The target, a response regulator receiver domain protein from Bacteroidota: MIKTFRVAIVDDDIIFRLIFSKMLESFPEISVQVQVFENGLEALNYFRLYQYEKDKLPDILFVDIDMPFLSGWELMDEMMQEGINFVLHIPVYILSSSTSTVDKQKIHNYVFINEYIEKPITKDRLFGYIKEYLSENH

The starting design, an 80-residue minibinder: DLGSKKYTIRELKAYYERKVRMQPLYFKNIREDLKNNKDADAIEKLAHRSLRMFKRRLKKARKYYKKDPNEMIPFGEMLQ

The site had three parts on the target: a hydrophobic helical face (I15, F16, I19, M23) edged by K22, acidic loops carrying D12, D13 and D66, and a loop patch at P68 and F69. Binder helix 1 ran from the acidic loops past target S97 and K119 through K123, helix 2 lay against target I15, and the N-terminal segment and helix 3 met target F69. All structures and binding effects here were computed, not measured. Each mutant was made from the best design so far, called the reference, and compared with it.

## Mutant 1: position 22

M to F at position 22 was predicted to reduce binding. The methionine had lain against target S97, K119 and P120, whereas phenylalanine reached only S97, and binder R21 and Q23 lost hydrogen bonds. A rigid ring probably could not follow this surface as the flexible chain did.

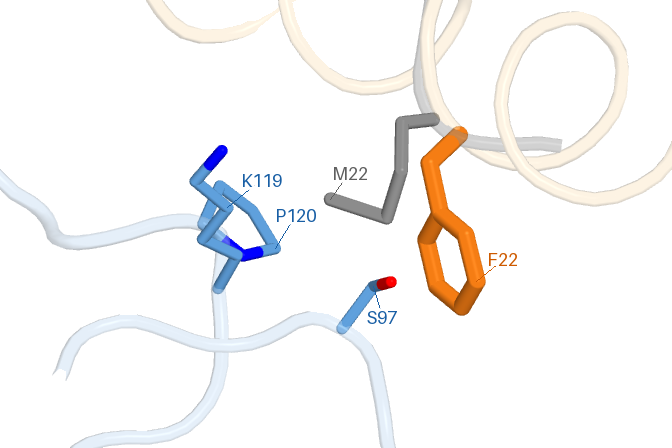
M to F at position 22, with the old side chain gray, the new one orange, and target S97, K119 and P120 blue. The close-ups each come from a single predicted structure, whose polar contacts are dashed; the text follows the consensus of the predictions, so the two can differ.

## Mutant 2: positions 54 and 75

With F to L at position 54 and F to Y at position 75, the binder was expected to grip more loosely than the reference. Position 54 gave up a marginal contact with target D13, while the tyrosine stayed on target P68 and F69. Binder R21 and N29 lost hydrogen bonds to the target backbone, but this mutant did not show which mutation was responsible.

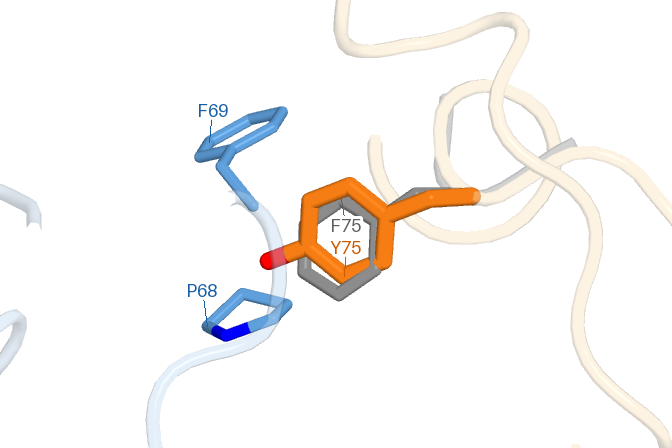
F to Y at position 75, beside target P68 and F69.

## Mutant 3: positions 18 and 26

After R to H at position 18 and Y to I at position 26, the predicted grip was far looser. No reliable pose emerged, leaving only the old contacts to reason from. Binder R18 had formed a salt bridge with target D66, and the tyrosine had covered target F16, I19 and P120. A shorter, mostly neutral histidine and a smaller isoleucine would plausibly do neither job well.

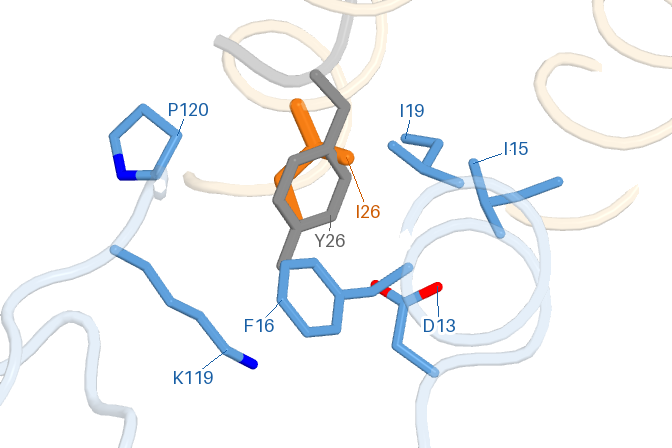
Y to I at position 26, among target D13, I15, F16, I19, K119 and P120.

## Mutant 4: positions 26 and 33

Y to R at position 26 and D to W at position 33 greatly reduced predicted binding, and the binder could not be placed with confidence. Arginine would bring a charge against hydrophobic target F16 and I19. Tryptophan might crowd the spot where the small aspartate had met target M23 and T122 and hydrogen-bonded to the K123 backbone.

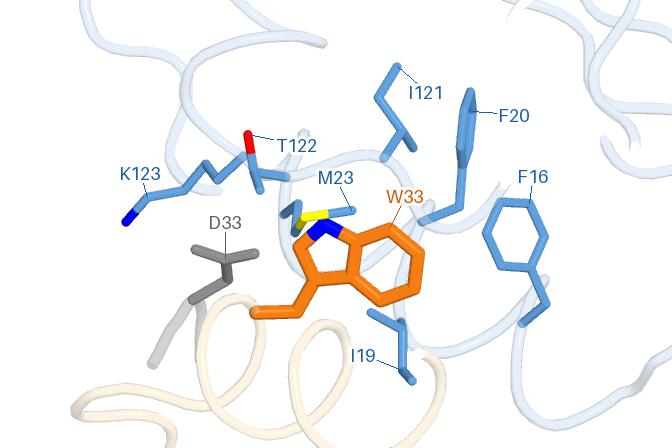
D to W at position 33, laid onto the reference pose, near target M23, I121, T122 and K123.

## Mutant 5: position 47

Once A to V at position 47 was made, the binder was expected to hold about as tightly as before. Valine rested on target I15 as alanine had, and gains and losses along binder helix 1 apparently balanced. The mutation was not kept.

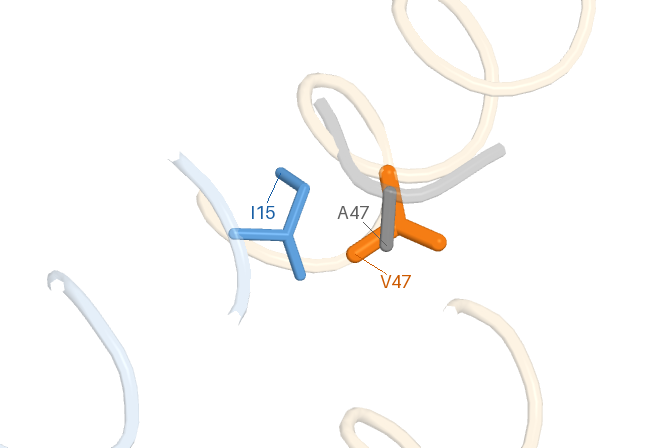
A to V at position 47, beside target I15.

## Mutant 6: positions 18 and 21

With R to P at position 18 and R to V at position 21, the modelled grip was much looser. The salt bridge to target D66 and the hydrogen bond to the backbone of target S97 both disappeared. Proline, which lacks a backbone amide hydrogen, may also have disturbed binder helix 1.

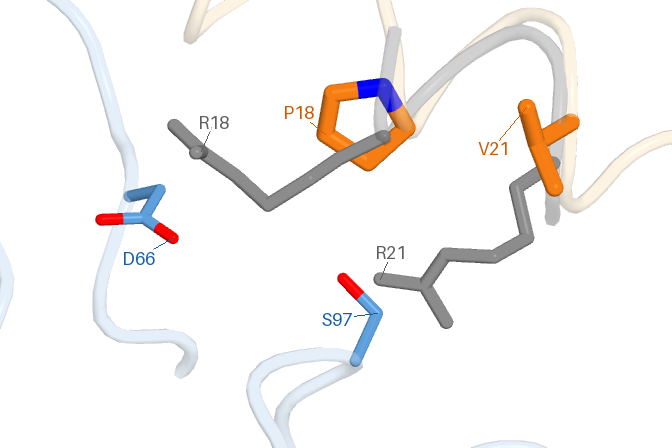
R to P at position 18 and R to V at position 21, with target D66 and S97.

## Mutant 7: positions 19 and 75

K to E at position 19 with F to Y at position 75 was predicted to reduce binding sharply. There was no trustworthy pose, but the lysine had paired with target D12, so glutamate would probably set one negative charge against another. The tyrosine, shared with mutant 2, may have contributed too.

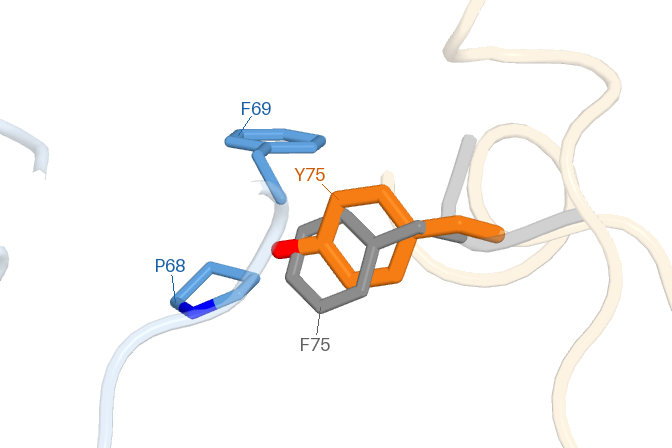
F to Y at position 75, laid onto the reference pose, with target P68 and F69.

## Mutant 8: position 34

After L to W at position 34, the binder was expected to hold the target more loosely. From the loop after helix 1, leucine had touched target I19, K22 and M23. Tryptophan missed M23, and neighbouring binder D33 lost its hold on target M23 and K123, suggesting that the extra bulk displaced this end of the helix.

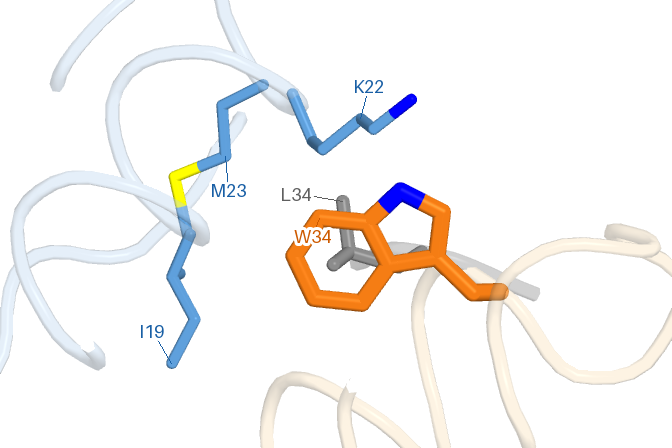
L to W at position 34, with target I19, K22 and M23.

## Mutant 9: position 30

With I to Y at position 30, the computed grip was looser than before. Isoleucine had touched only target I19; tyrosine added F16, M23 and I121, with a hydrogen bond to the I121 backbone. However, binder R21, L25 and Y26 lost contacts along the same helix, so the ring seemed to gain at its neighbours' expense.

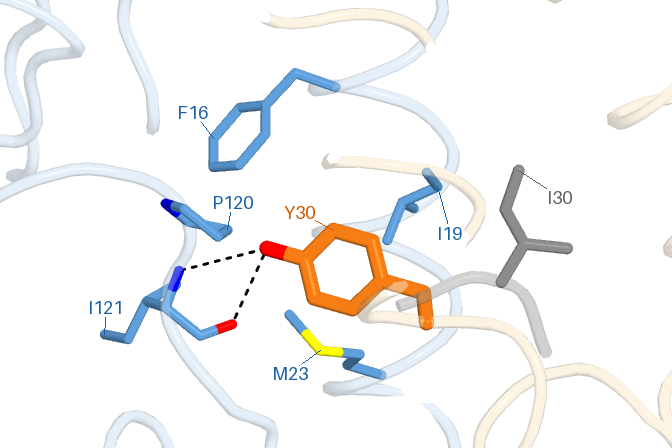
I to Y at position 30, among target F16, I19, M23, P120 and I121.

## Mutant 10: positions 3 and 47

G to L at position 3 and A to Y at position 47 together improved predicted binding, and this became the reference. Their own contacts explained little: position 3 still only grazed target F69, and position 47 still lay on target I15. Elsewhere, binder L2 reached target L41 and binder Q23 settled against target D13 and I15, while binder K5 lost its salt bridge to target E74. Neither mutation could be credited alone.

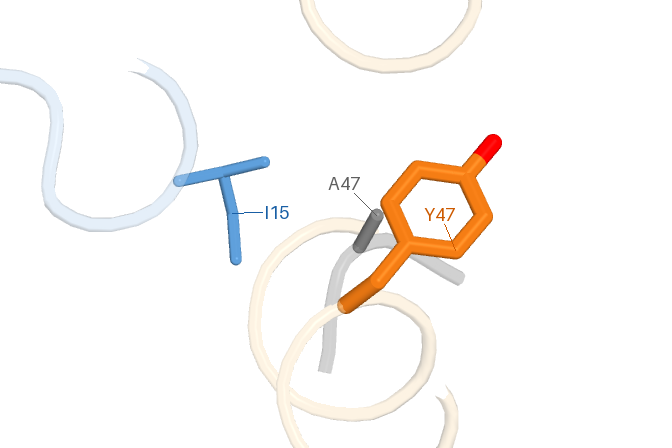
A to Y at position 47, beside target I15.

## Mutant 11: positions 47 and 75

Once Y to A at position 47 and F to W at position 75 were made, the binder was expected to grip more tightly. Alanine kept the contact with target I15, tryptophan lay on target P68 and F69, and binder Y26 and N29 gained packing against target I19. The broader ring may have covered the loop patch better, though it was not tested apart from the reversion. The new reference carried L3 and W75, with A47 restored.

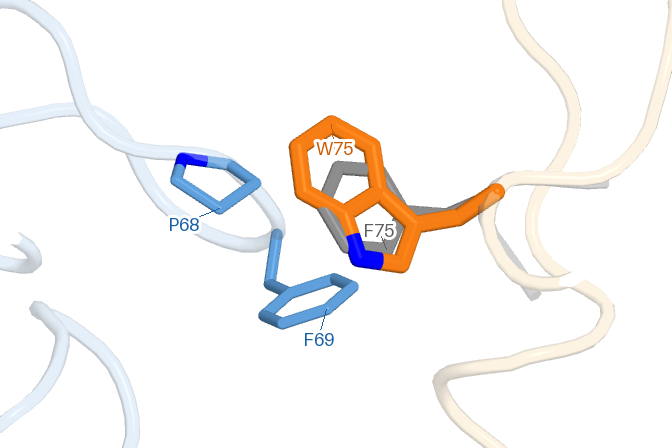
F to W at position 75, beside target P68 and F69.

## Mutant 12: position 54

With F to N at position 54, the predicted grip was neither tighter nor looser, and the reference stood. Phenylalanine had only brushed target D13, and asparagine made no lasting contact. This tolerance hinted that the tyrosine at position 75 had been the liability in mutant 2, although the background and the replacement at 54 differed.

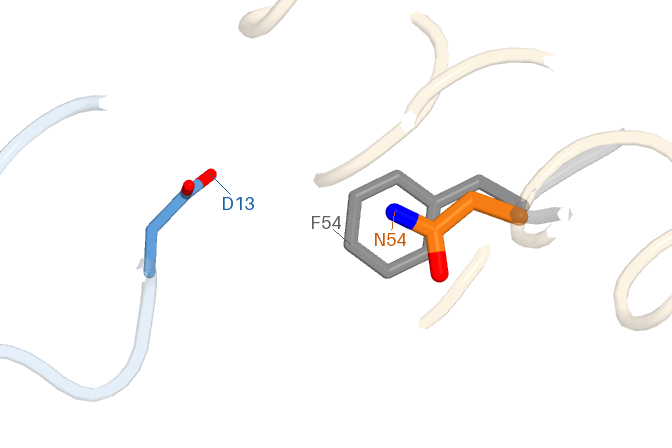
F to N at position 54, near target D13.

## Mutant 13: positions 15 and 33

Y to E at position 15 and D to Y at position 33 were predicted to weaken binding greatly, and the pose became uncertain. Binder Y15 had hydrogen-bonded to target D12 and leaned on target P68, so glutamate would remove a ring and add charge beside an acidic loop. At position 33, as in mutant 4, an aromatic may have fitted poorly against the backbone of target K123.

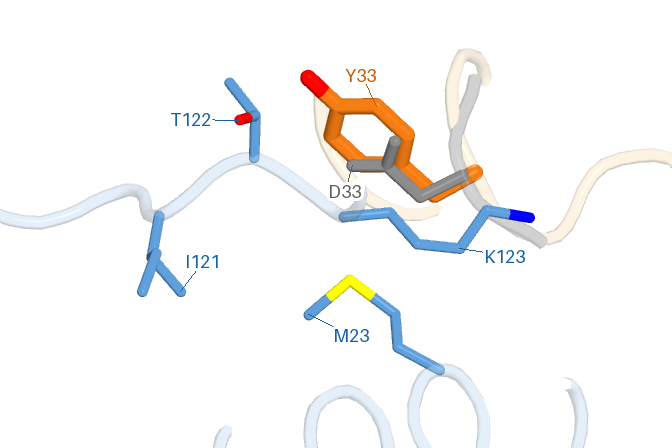
D to Y at position 33, with target M23, I121, T122 and K123.

## Mutant 14: position 50

After S to E at position 50, the binder was expected to grip about as tightly as the reference, which was retained. Glutamate lay against target I14 and I15, which serine had scarcely reached. Gains and losses elsewhere, including the loss of the hydrogen bond from binder Q23 to target D13, apparently left no net benefit.

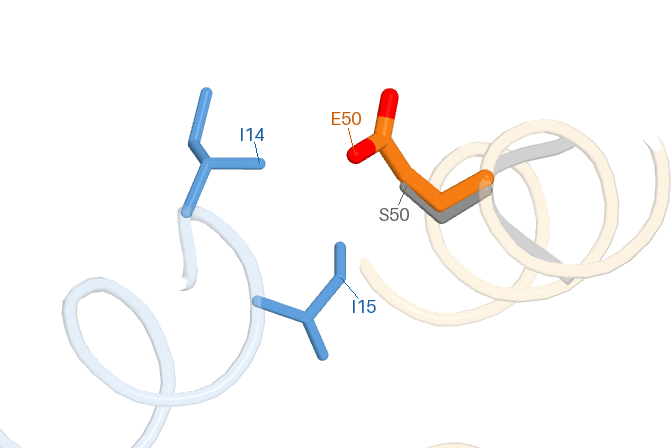
S to E at position 50, beside target I14 and I15.

## Mutant 15: positions 7 and 46

With Y to T at position 7 and L to P at position 46, the modelled grip was far looser. Position 7, on the binder's strand, lost its hydrogen bond to the backbone of target F69, as did binder K5. Proline kept little of leucine's contact with target I15 and may have distorted helix 2, so two separate parts of the interface suffered.

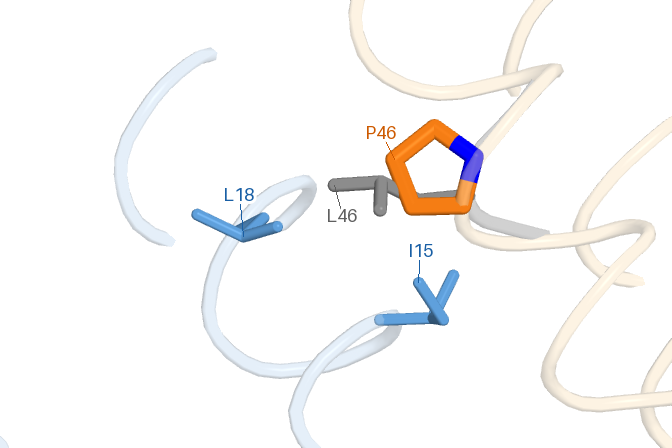
L to P at position 46, with target I15 and L18.

## Mutant 16: position 27

F to I at position 27 improved predicted binding and was carried into the reference. Neither side chain made a steady contact with the target, so the effect was presumably indirect, perhaps through the seating of helix 1. Consistent with that, binder K19 gained a salt bridge to target D13, binder Y26 reached the same aspartate, and binder N29 met target P120.

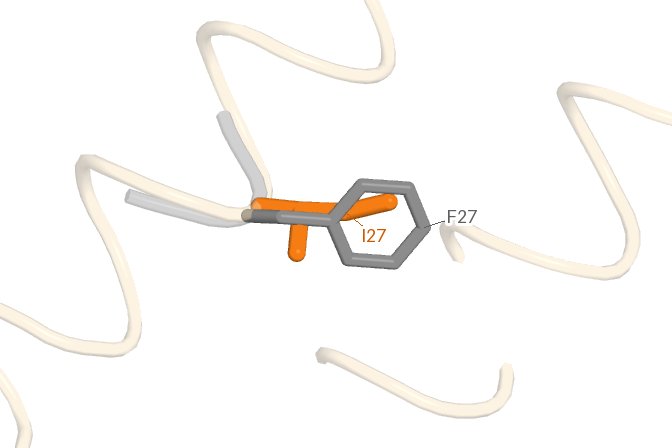
F to I at position 27, with no target residue close enough to draw.

## Mutant 17: positions 33 and 39

Once D to E was made at both positions 33 and 39, the binder was expected to hold about as firmly as before. Binder E33 still hydrogen-bonded to the backbone of target K123, and binder E39 kept the salt bridge to target K22. The longer acids seemed to do the same jobs, and neither was kept.

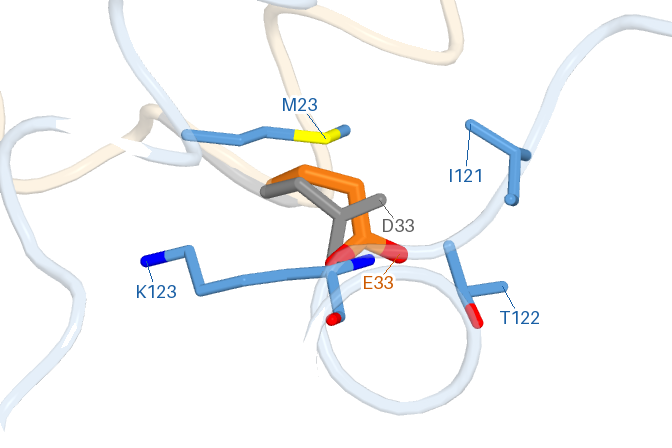
D to E at position 33, with target M23, I121, T122 and K123.

## Mutant 18: positions 46 and 47

With L to P at position 46 and A to E at position 47, the predicted grip was much looser, with no dependable pose. Both original residues had rested on target I15. Proline could disrupt helix 2, and glutamate would put a charge against a hydrophobic side chain, but their effects could not be separated.

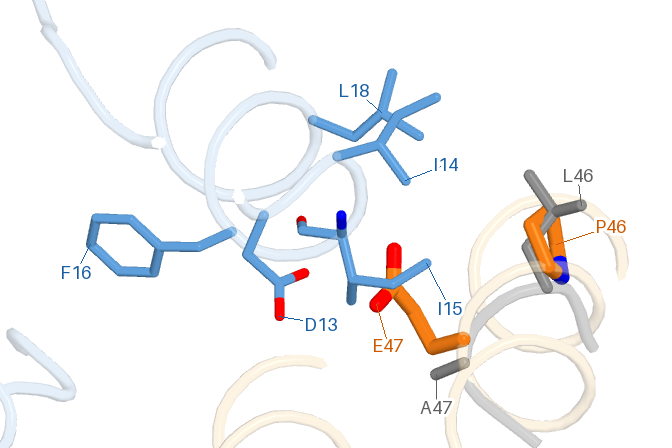
L to P at position 46 and A to E at position 47, laid onto the reference pose, near target D13, I14, I15, F16 and L18.

## What the predictions favored

The best design was mutant 16: DLLSKKYTIRELKAYYERKVRMQPLYIKNIREDLKNNKDADAIEKLAHRSLRMFKRRLKKARKYYKKDPNEMIPWGEMLQ

It carried G to L at position 3, F to I at position 27 and F to W at position 75. It was predicted to bind far better than the start, with a confidently modelled interface.

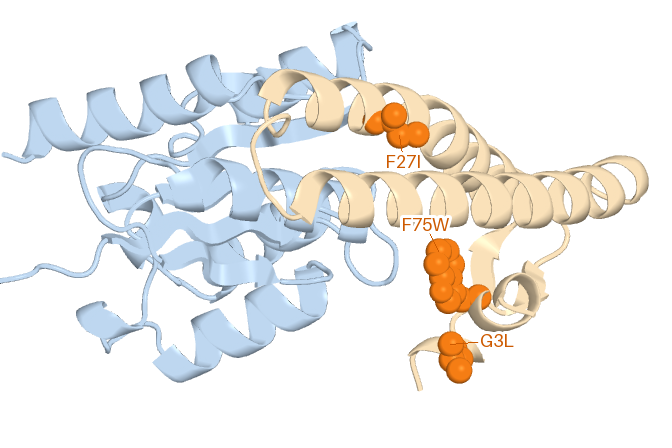
The final complex, with the target pale blue, the binder pale orange, and side chains that differ from the start as orange spheres.

The predictions favored a helix 1 matched to the target along its length. Binder Y15, R18, K19 and Q23 offered hydrogen bonds and positive charge to the acidic loops, flexible M22 lay by target S97 and K119, and aromatic Y26 covered the hydrophobic face. Medium aliphatic side chains suited binder positions 30 and 34, and either acid served at 33 and 39. Binder L46 and A47 supplied nonpolar contact with target I15, while binder K5, Y7 and a large aromatic at 75 held the patch at target P68 and F69. Several of these preferences rested on paired mutations and remained inferences.

The predictions disfavored bulky rings at binder positions 22, 30 and 34, even where they added contacts. Mutants with proline in an interface helix, acids facing the acidic loops, aromatics at 33 or no ring at 26 also fared badly. They favored keeping neighbouring contacts intact, and position 27 showed that a residue off the interface could help.